The target is the BclA C-terminal domain-containing protein from Bacillaceae.

Target sequence: MSSSKKRKHDSCCTQPCSCSSSYPKSPPESCPAYGNFFNNTSLVTVLTGTAFPFNMQGPIAGGVSLLNPTTIFIENGGDYRVNFVITDNTVVFGPNPSAFPHLPTVALFLNNVQVLLEQANFGLEITQAEGRGCKPIVGDTILSIPDNSILELRNITTQGPITTIITCDSVGNNVQLSLFKLS

Starting minibinder sequence: GKIIVNSEPKFKEEQKLLVKLLIYEKYAEVLDEEIIISFEDDISDEDYDSYRQLARVFENEVERLKQ

The two are predicted to dock like this:
């Protein structure tokens, strides 16, 4: 007897209207899988093409772990919601108008490949008129993640005079990423 | 205090690029992997804070690269 049970990865799938089809066997085995990783140090320098580091770990389960400061490991594949916040520091630019426009851009990398399409590229445009400050870059998406995958958040900035991202001078969380398995 | 940016070969190319991106030549120097900020005239509190944060960024990066 082959196990032909198929997991539905889209929770928005329409059910057949008139079907009485049901899958009477056991429900899909599902265990919680999630992780929370963050960096609570200030003024972290992230060169373009490199990944944001995490120095702390919140709750984790289901084969989600931190392999090294920049690399999250996901043992159990599935559809994951991934959310992150980083802080972008323009105070360090001083009064210099040549530092603007500042166009920081970040992306998720799954198995060393940039997650393409608009779902996973996030950025800001900060003009000189907005002054010196601390601005969040927030991302929130759903990714289909294969078994035994790695995930990183990377600075991919290529526009503007400054491509390095420096996190803010705050004792709070200047990098944070959470993920949890939907299915 | 005084920030001095030194672009001598002691720094790797990555460090030199970072220093150039983060430090304005007029107000900062790096000497032998140490930042020295120089204030020849009064500067605003906002500018002082910018240079103070930049000096800390550079010092953190130098320390990281020494590991």
């Amino acid at each position: 007897m082959s196990s032909s049970k198929k997991r539905k990865h889209d929770s928005c799938c329409t059910q057949p209207c008139s079907c009485s089809s049901s899958y009477p066997k056991s429900p899909p085995e599902s265990c919680p899988a999630y992780g929370n990783f963050f960096n609570n140090t200030s003024l972290v320098t992230v060169l373009t093409g490199t990944a944001f580091p995490f120095n702390m770990q919140g709750p984790i389960a289901g084969g989600v772990s931190l392999l090294n400061p920049t690399t999250i490991f996901i043992e159990n594949g599935g559809d994951y919601r991934v959310n992150f916040v980083i802080t972008d520091n323009t105070v360090v630019f001083g009064p210099n108008p040549s530092a603007f426009p500042h166009l920081p851009t970040v992306a998720l990398f799954l198995n060393n490949v940039q997650v393409l399409l608009e779902q996973a590229n996030f950025g800001l445009e900060i003009t000189q008129a907005e002054g010196r400050g601390c601005k969040p870059i927030v991302g929130d998406t759903i990714l289909s993640i294969p078994d035994n995958s790695i995930l990183e958040l990377r600075n991919i900035t290529t526009q503007g005079p400054i491509t390095t991202i420096i996190t803010c001078d705050s004792v709070g969380n200047n990098v944070q990423l959470s993920l949890f398995k939907l299915s | 205090g005084k920030i001095i940016v030194n672009s001598e070969p002691k720094f790797k190319e990555e460090q030199k690029l970072l220093v150039k991106l983060l430090i304005y030549e007029k107000y900062a120097e790096v000497l032998d992997e140490e930042i020295i900020i120089s204030f020849e005239d009064d500067i605003s509190d906002e500018d002082y804070d910018s240079y103070r944060q930049l000096a800390r960024v550079f010092e953190n990066e130098v320390e990281r690269l020494k590991q």

Every structure and binding outcome described here is predicted by computation rather than measured.

## Round 1: Asp47Tyr, Gln53Lys

Binder Asp47, in the second helix, packs on target Pro95 and forms a salt bridge with target Arg132. Nearby Gln53 contacts target Leu43, Val91 and Asp169 and hydrogen bonds to Asn89. With both mutated, computed binding drops sharply, and the variant has no reliable pose. Tyrosine cannot keep the salt bridge, and lysine may bring charge too near hydrophobic residues.

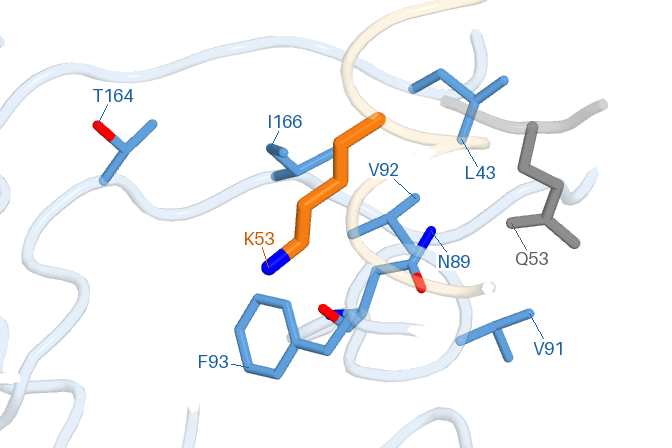
Gln53Lys is overlaid on the parent pose near target Leu43, Asn89 and Val91, with the old side chain gray, the new one orange and target residues blue. Here and below, any dashes link polar atoms that lie close in one sampled model; the description keeps to bonds found in a majority of the models.

## Round 2: Leu18Gln, Asn60Leu

Binder Leu18, in the first helix, has no stable target contact, while Asn60, in the second, grazes target Ser42 and Leu43. The modelled interaction gets much weaker. No trustworthy pose emerges, and such faint contacts do not explain the loss.

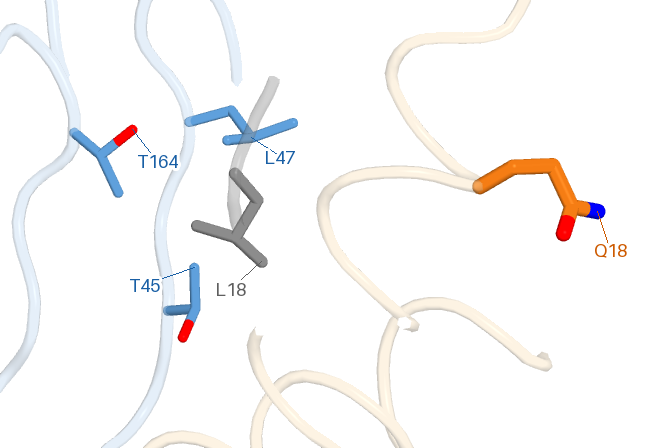
Leu18Gln is overlaid on the parent pose beside target Thr45, Leu47 and Thr164.

## Round 3: Leu22Ala, Arg56Lys

Leu22, in the binder's first helix, brushes target Val92. Arg56, in the second, hydrogen bonds to target Ser42, packs on Leu43 and pairs with Asp169. The predicted effect is strongly negative, leaving the placement uncertain. Lysine keeps the charge but may lack arginine's reach and hydrogen-bonding range, although shrinking Leu22 could matter too.

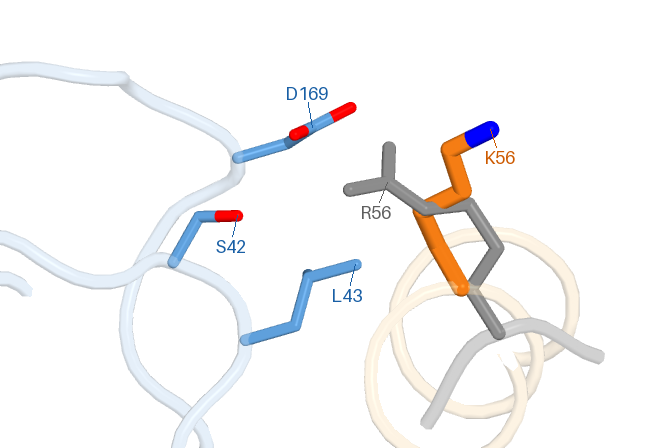
Arg56Lys is overlaid on the parent pose near target Ser42, Leu43 and Asp169.

## Round 4: Glu14Ser, Leu22Gln

In the binder's first helix, Glu14 makes no lasting target contact and Leu22 just reaches target Val92. Predicted binding is far weaker, with no dependable pose. The contacts explain little, though a polar residue at 22 may disturb hydrophobic packing.

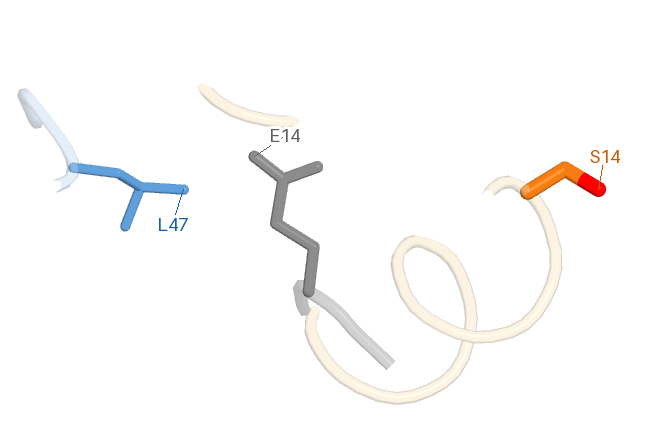
Glu14Ser is overlaid on the parent pose with target Leu47.

## Round 5: Ser50Gln, Arg56Asn

Binder Ser50, in the second helix, sits against target Val91 and hydrogen bonds to its backbone and to target Arg132. Binder Arg56 engages target Ser42, Leu43 and Asp169. Computed binding goes down steeply, and the pose is unresolved. Glutamine may be too large for serine's place, and asparagine cannot supply the salt bridge.

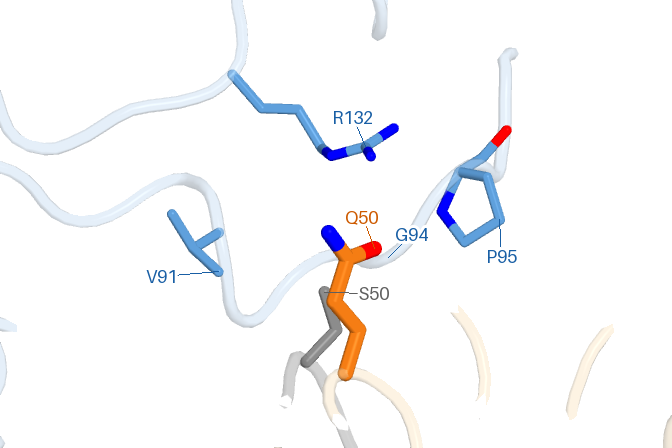
Ser50Gln is shown with target Val91, Pro95 and Arg132.

## Round 6: Gln53Arg, Glu61Leu

Binder Gln53 lies among target Leu43, Asn89, Val91 and Asp169, while Glu61, farther along the helix, skims target Thr45. The pair has a large negative predicted effect and gives no reliable pose. As in round 1, a long cation may fit poorly at 53, though neither round isolates it.

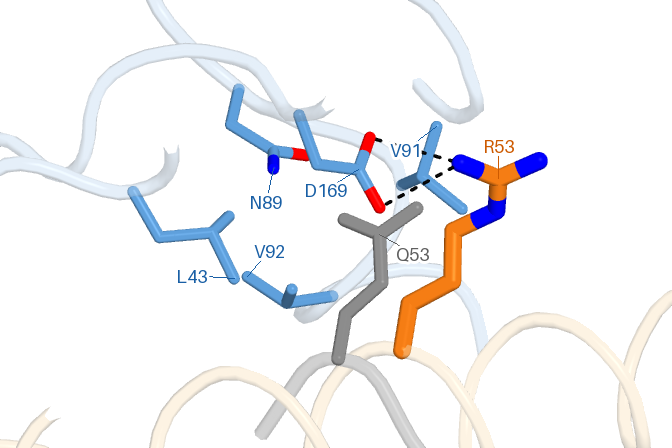
Gln53Arg is shown with target Leu43, Asn89, Val91 and Asp169.

## Round 7: Leu22Ile, Asp47Gln

Binder Leu22 lightly touches target Val92, and Asp47 contacts target Pro95 and Arg132. The modelled interaction gets weaker, and the binder cannot be placed with confidence. Losing the charge opposite Arg132 is a plausible cause, as is isoleucine's different branching.

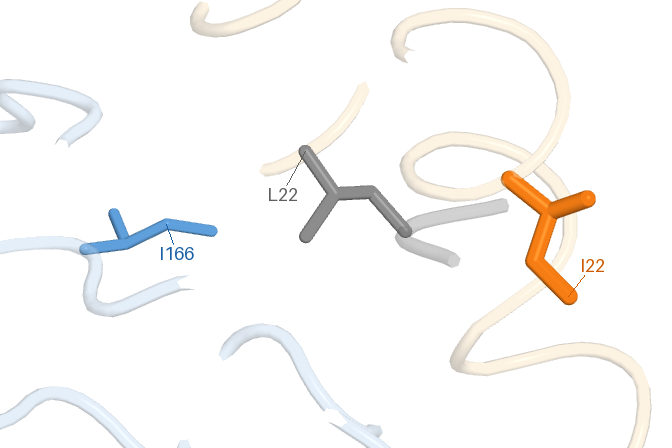
Leu22Ile is overlaid on the parent pose near target Ile166.

## Round 8: Arg52Tyr, Arg56Ser

Both binder arginines form salt bridges with target Asp169, and Arg56 also contacts target Ser42 and Leu43. Predicted binding is much weaker without them. No dependable pose remains, probably because Asp169 loses its charged partners.

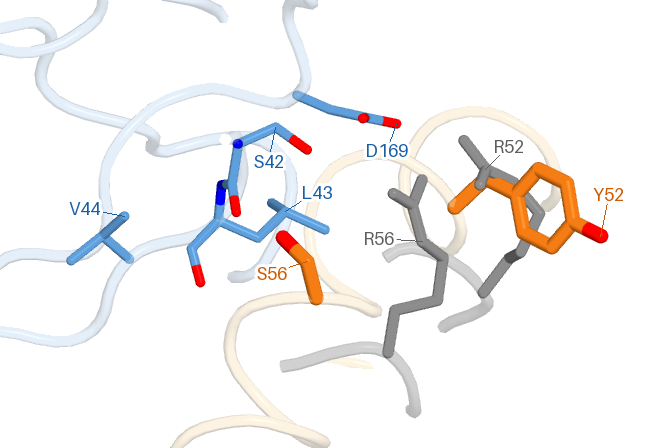
Arg52Tyr and Arg56Ser are shown with target Ser42, Leu43 and Asp169.

## Round 9: Glu46Trp, Asp47Val

These neighboring binder acids both pair with target Arg132, and Asp47 also rests on target Pro95. Computed binding goes down. The pose is uncertain, but neither hydrophobic replacement can balance the arginine's charge. The starting design is still the parent sequence.

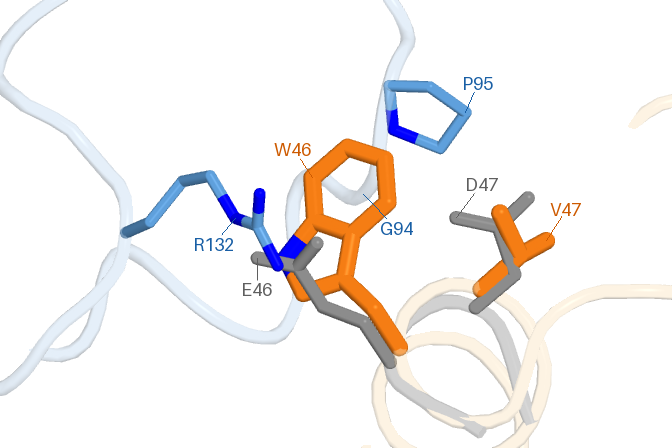
Glu46Trp and Asp47Val are shown with target Gly94, Pro95 and Arg132.

## Round 10: Asn6Lys, Tyr51Phe

Asn6, in the binder's first strand, has no stable target contact, and Tyr51, in the second helix, grazes target Pro95. Predicted binding is stronger, so this variant becomes the parent sequence.

Phe51 now packs on Pro95, while Lys6 still makes no steady contact. Binder Leu18, Leu22 and Tyr27 gain packing on target Thr164, Ile162 and Pro95, respectively. Removing the hydroxyl may let the ring settle against proline, though the two mutations are not tested separately.

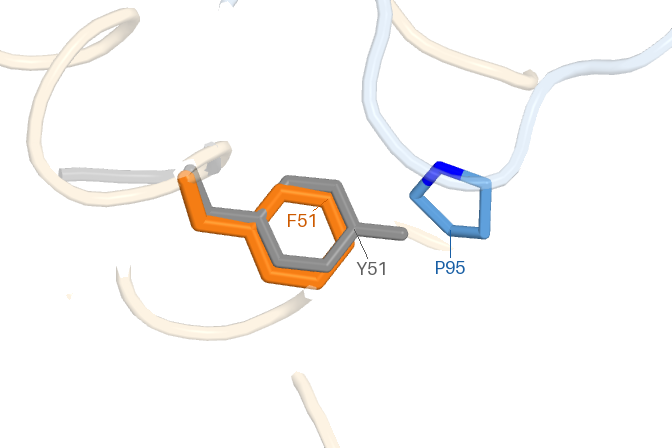
Tyr51Phe is shown beside target Pro95.

## Round 11: Leu54Gly, Arg56Trp

Binder Leu54, in the second helix, brushes target Val92, and Arg56 packs on target Leu43 and pairs with Asp169. The modelled interaction weakens greatly, and no reliable pose is found. Glycine may destabilize the helix, and tryptophan gives up the salt bridge.

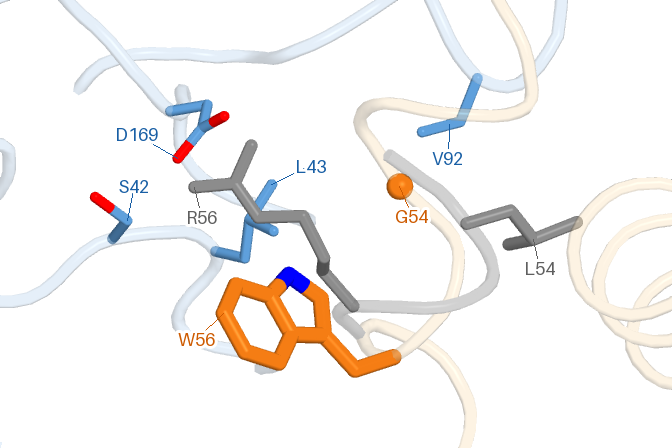
Leu54Gly and Arg56Trp are shown with target Leu43, Val92 and Asp169.

## Round 12: Glu46Ile, Phe51Ile

Binder Glu46 packs and forms a salt bridge with target Arg132, while Phe51 rests on target Pro95. The predicted effect is negative. Ile46 still packs on Arg132 and makes a backbone hydrogen bond to it, but the salt bridge is gone, and Ile51 has no steady target contact. Hydrophobicity alone seems not to replace the charge or the ring.

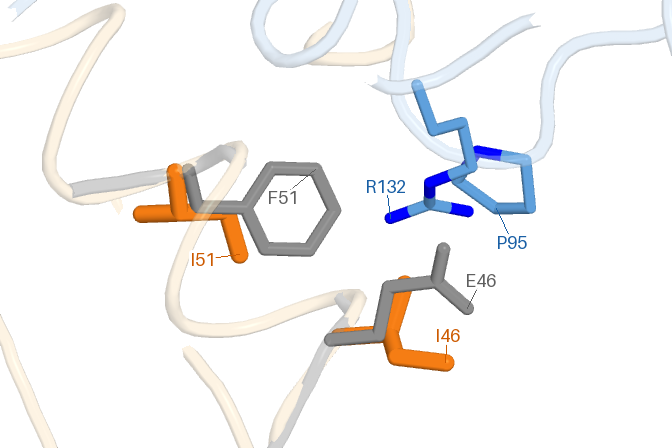
Glu46Ile and Phe51Ile are shown with target Pro95 and Arg132.

## Round 13: Ser50Ile, Phe51Leu

Binder Ser50 hydrogen bonds to target Arg132 and the Val91 backbone, and Phe51 packs on target Pro95. Computed binding falls a long way.

Ile50 loses those hydrogen bonds and packs on target Val92, as does binder Leu54, while Leu51 makes no stable contact. Binder Glu46 and Asp47 lose their packing on Arg132 and Pro95, respectively, suggesting that extra bulk at 50 displaces the helix.

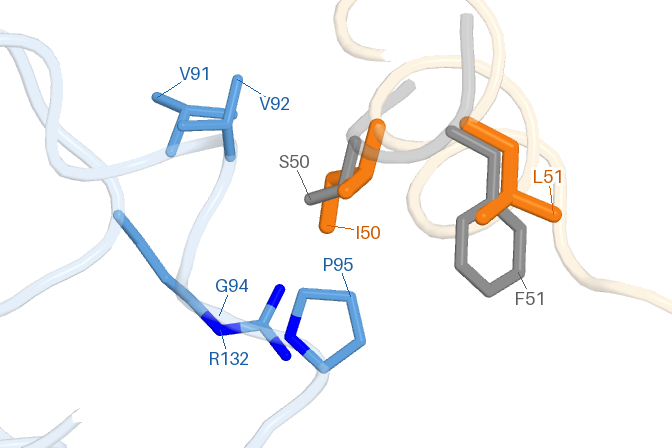
Ser50Ile and Phe51Leu are shown with target Val91, Val92, Pro95 and Arg132.

## Round 14: Leu18Arg, Asp47Glu

Binder Leu18 now packs on target Thr164, and Asp47 contacts target Pro95 and Arg132. Predicted binding is far weaker.

Arg18 hydrogen bonds to Thr164, and Glu47 keeps Pro95 but loses the salt bridge. Binder Ser50 shifts from target Val91 toward Val92 and loses its bond to Arg132. Binder Leu54 gains Val92, and Tyr27 leaves Pro95. Side-chain length may matter as well as charge at 47, though Arg18 could also drive the shift.

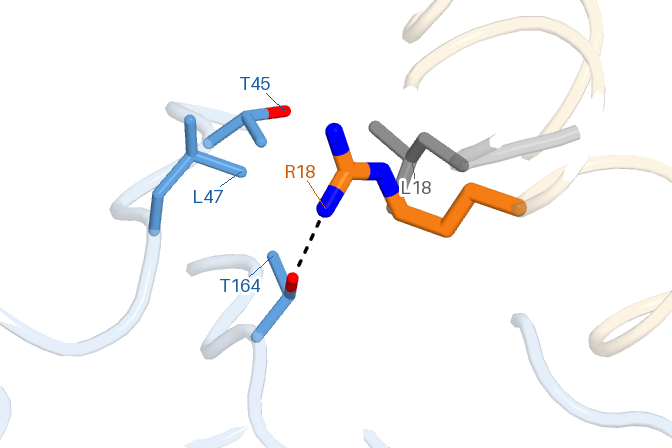
Leu18Arg is shown with target Thr45, Leu47 and Thr164.

## Round 15: Leu21Met, Val57Ser

Leu21, in the binder's first helix, packs on target Ile162, and Val57, in the second, on target Leu43 and Ile166. Computed binding is essentially unchanged, and the parent sequence stays.

Both replacements keep that packing, and Met21 adds a backbone hydrogen bond to target Asn96. Binder Leu54 and Glu61 gain packing on target Val92 and Thr45, respectively. These positions may be tolerant, or gains and losses may cancel.

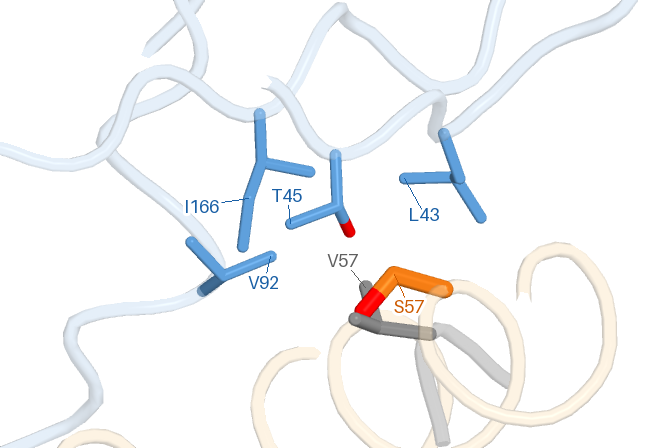
Val57Ser is shown with target Leu43, Thr45, Val92 and Ile166.

## Round 16: Ile23Gly, Tyr24Phe

In the loop after the binder's first helix, Ile23 has no stable target contact and Tyr24 packs on target Asn96. The modelled interaction gets much stronger, and both mutations enter the parent sequence.

Gly23 makes a backbone hydrogen bond to Asn96, and Phe24 packs on both Asn96 and target Phe93. Binder Tyr27 trades packing on target Pro95 for a hydrogen bond to its backbone. Binder Leu22 moves from target Ile162 to Thr164, which Leu18 releases, and Ser50 adds packing on target Val92. Glycine's flexibility may let the loop reshape and bring the nonpolar ring to Phe93, but neither mutation can take sole credit.

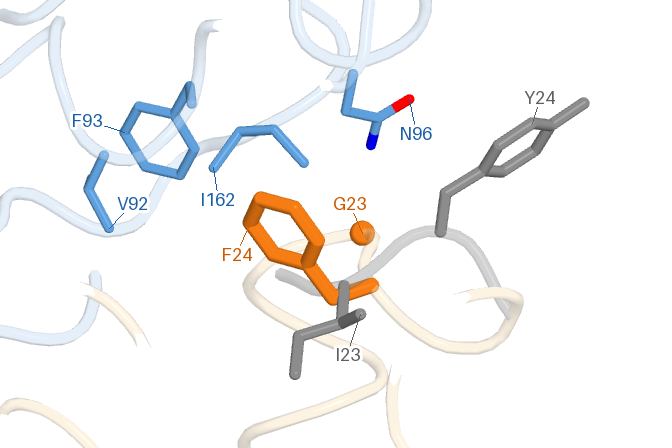
Ile23Gly and Tyr24Phe are shown near target Phe93 and Asn96, with the old binder overlaid on the new pose.

## The final design and what the target wants

The best design carries Asn6Lys, Ile23Gly, Tyr24Phe and Tyr51Phe. Its predicted binding is far stronger than the start's, and its interface is modelled with confidence.

Final sequence: GKIIVKSEPKFKEEQKLLVKLLGFEKYAEVLDEEIIISFEDDISDEDYDSFRQLARVFENEVERLKQ

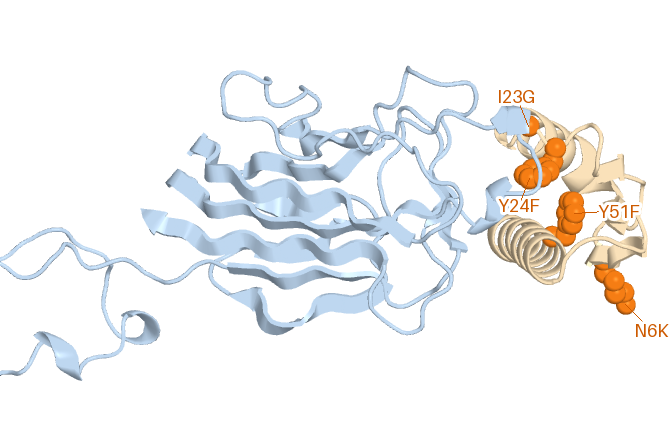
The final complex shows the target in pale blue and the binder in pale orange, with side chains that differ from the start as orange spheres.

Because every round pairs two mutations, single-position preferences are inferences. Along the binder's second helix, the predictions favor Glu46 and Asp47 opposite target Arg132, and Arg52 and Arg56 opposite target Asp169. Between them, they favor small, polar Ser50 at the target's Val91 backbone and neutral Gln53 bonding to target Asn89.

They also favor nonpolar rings, with binder Phe51 on target Pro95 and Phe24 on target Phe93, alongside a flexible Gly23 next to target Asn96. Binder Leu22 and Leu54 cover the hydrophobic surface around target Val92, Phe93 and Ile166, while positions 21 and 57 appear more forgiving.

The predictions argue against removing the charge pairs, enlarging residue 50, placing a cation at 53 or using an aliphatic side chain at 51. Even conservative swaps such as Asp47Glu, Arg56Lys and Leu22Ile deserve caution, since each appears only in a variant with weaker predicted binding.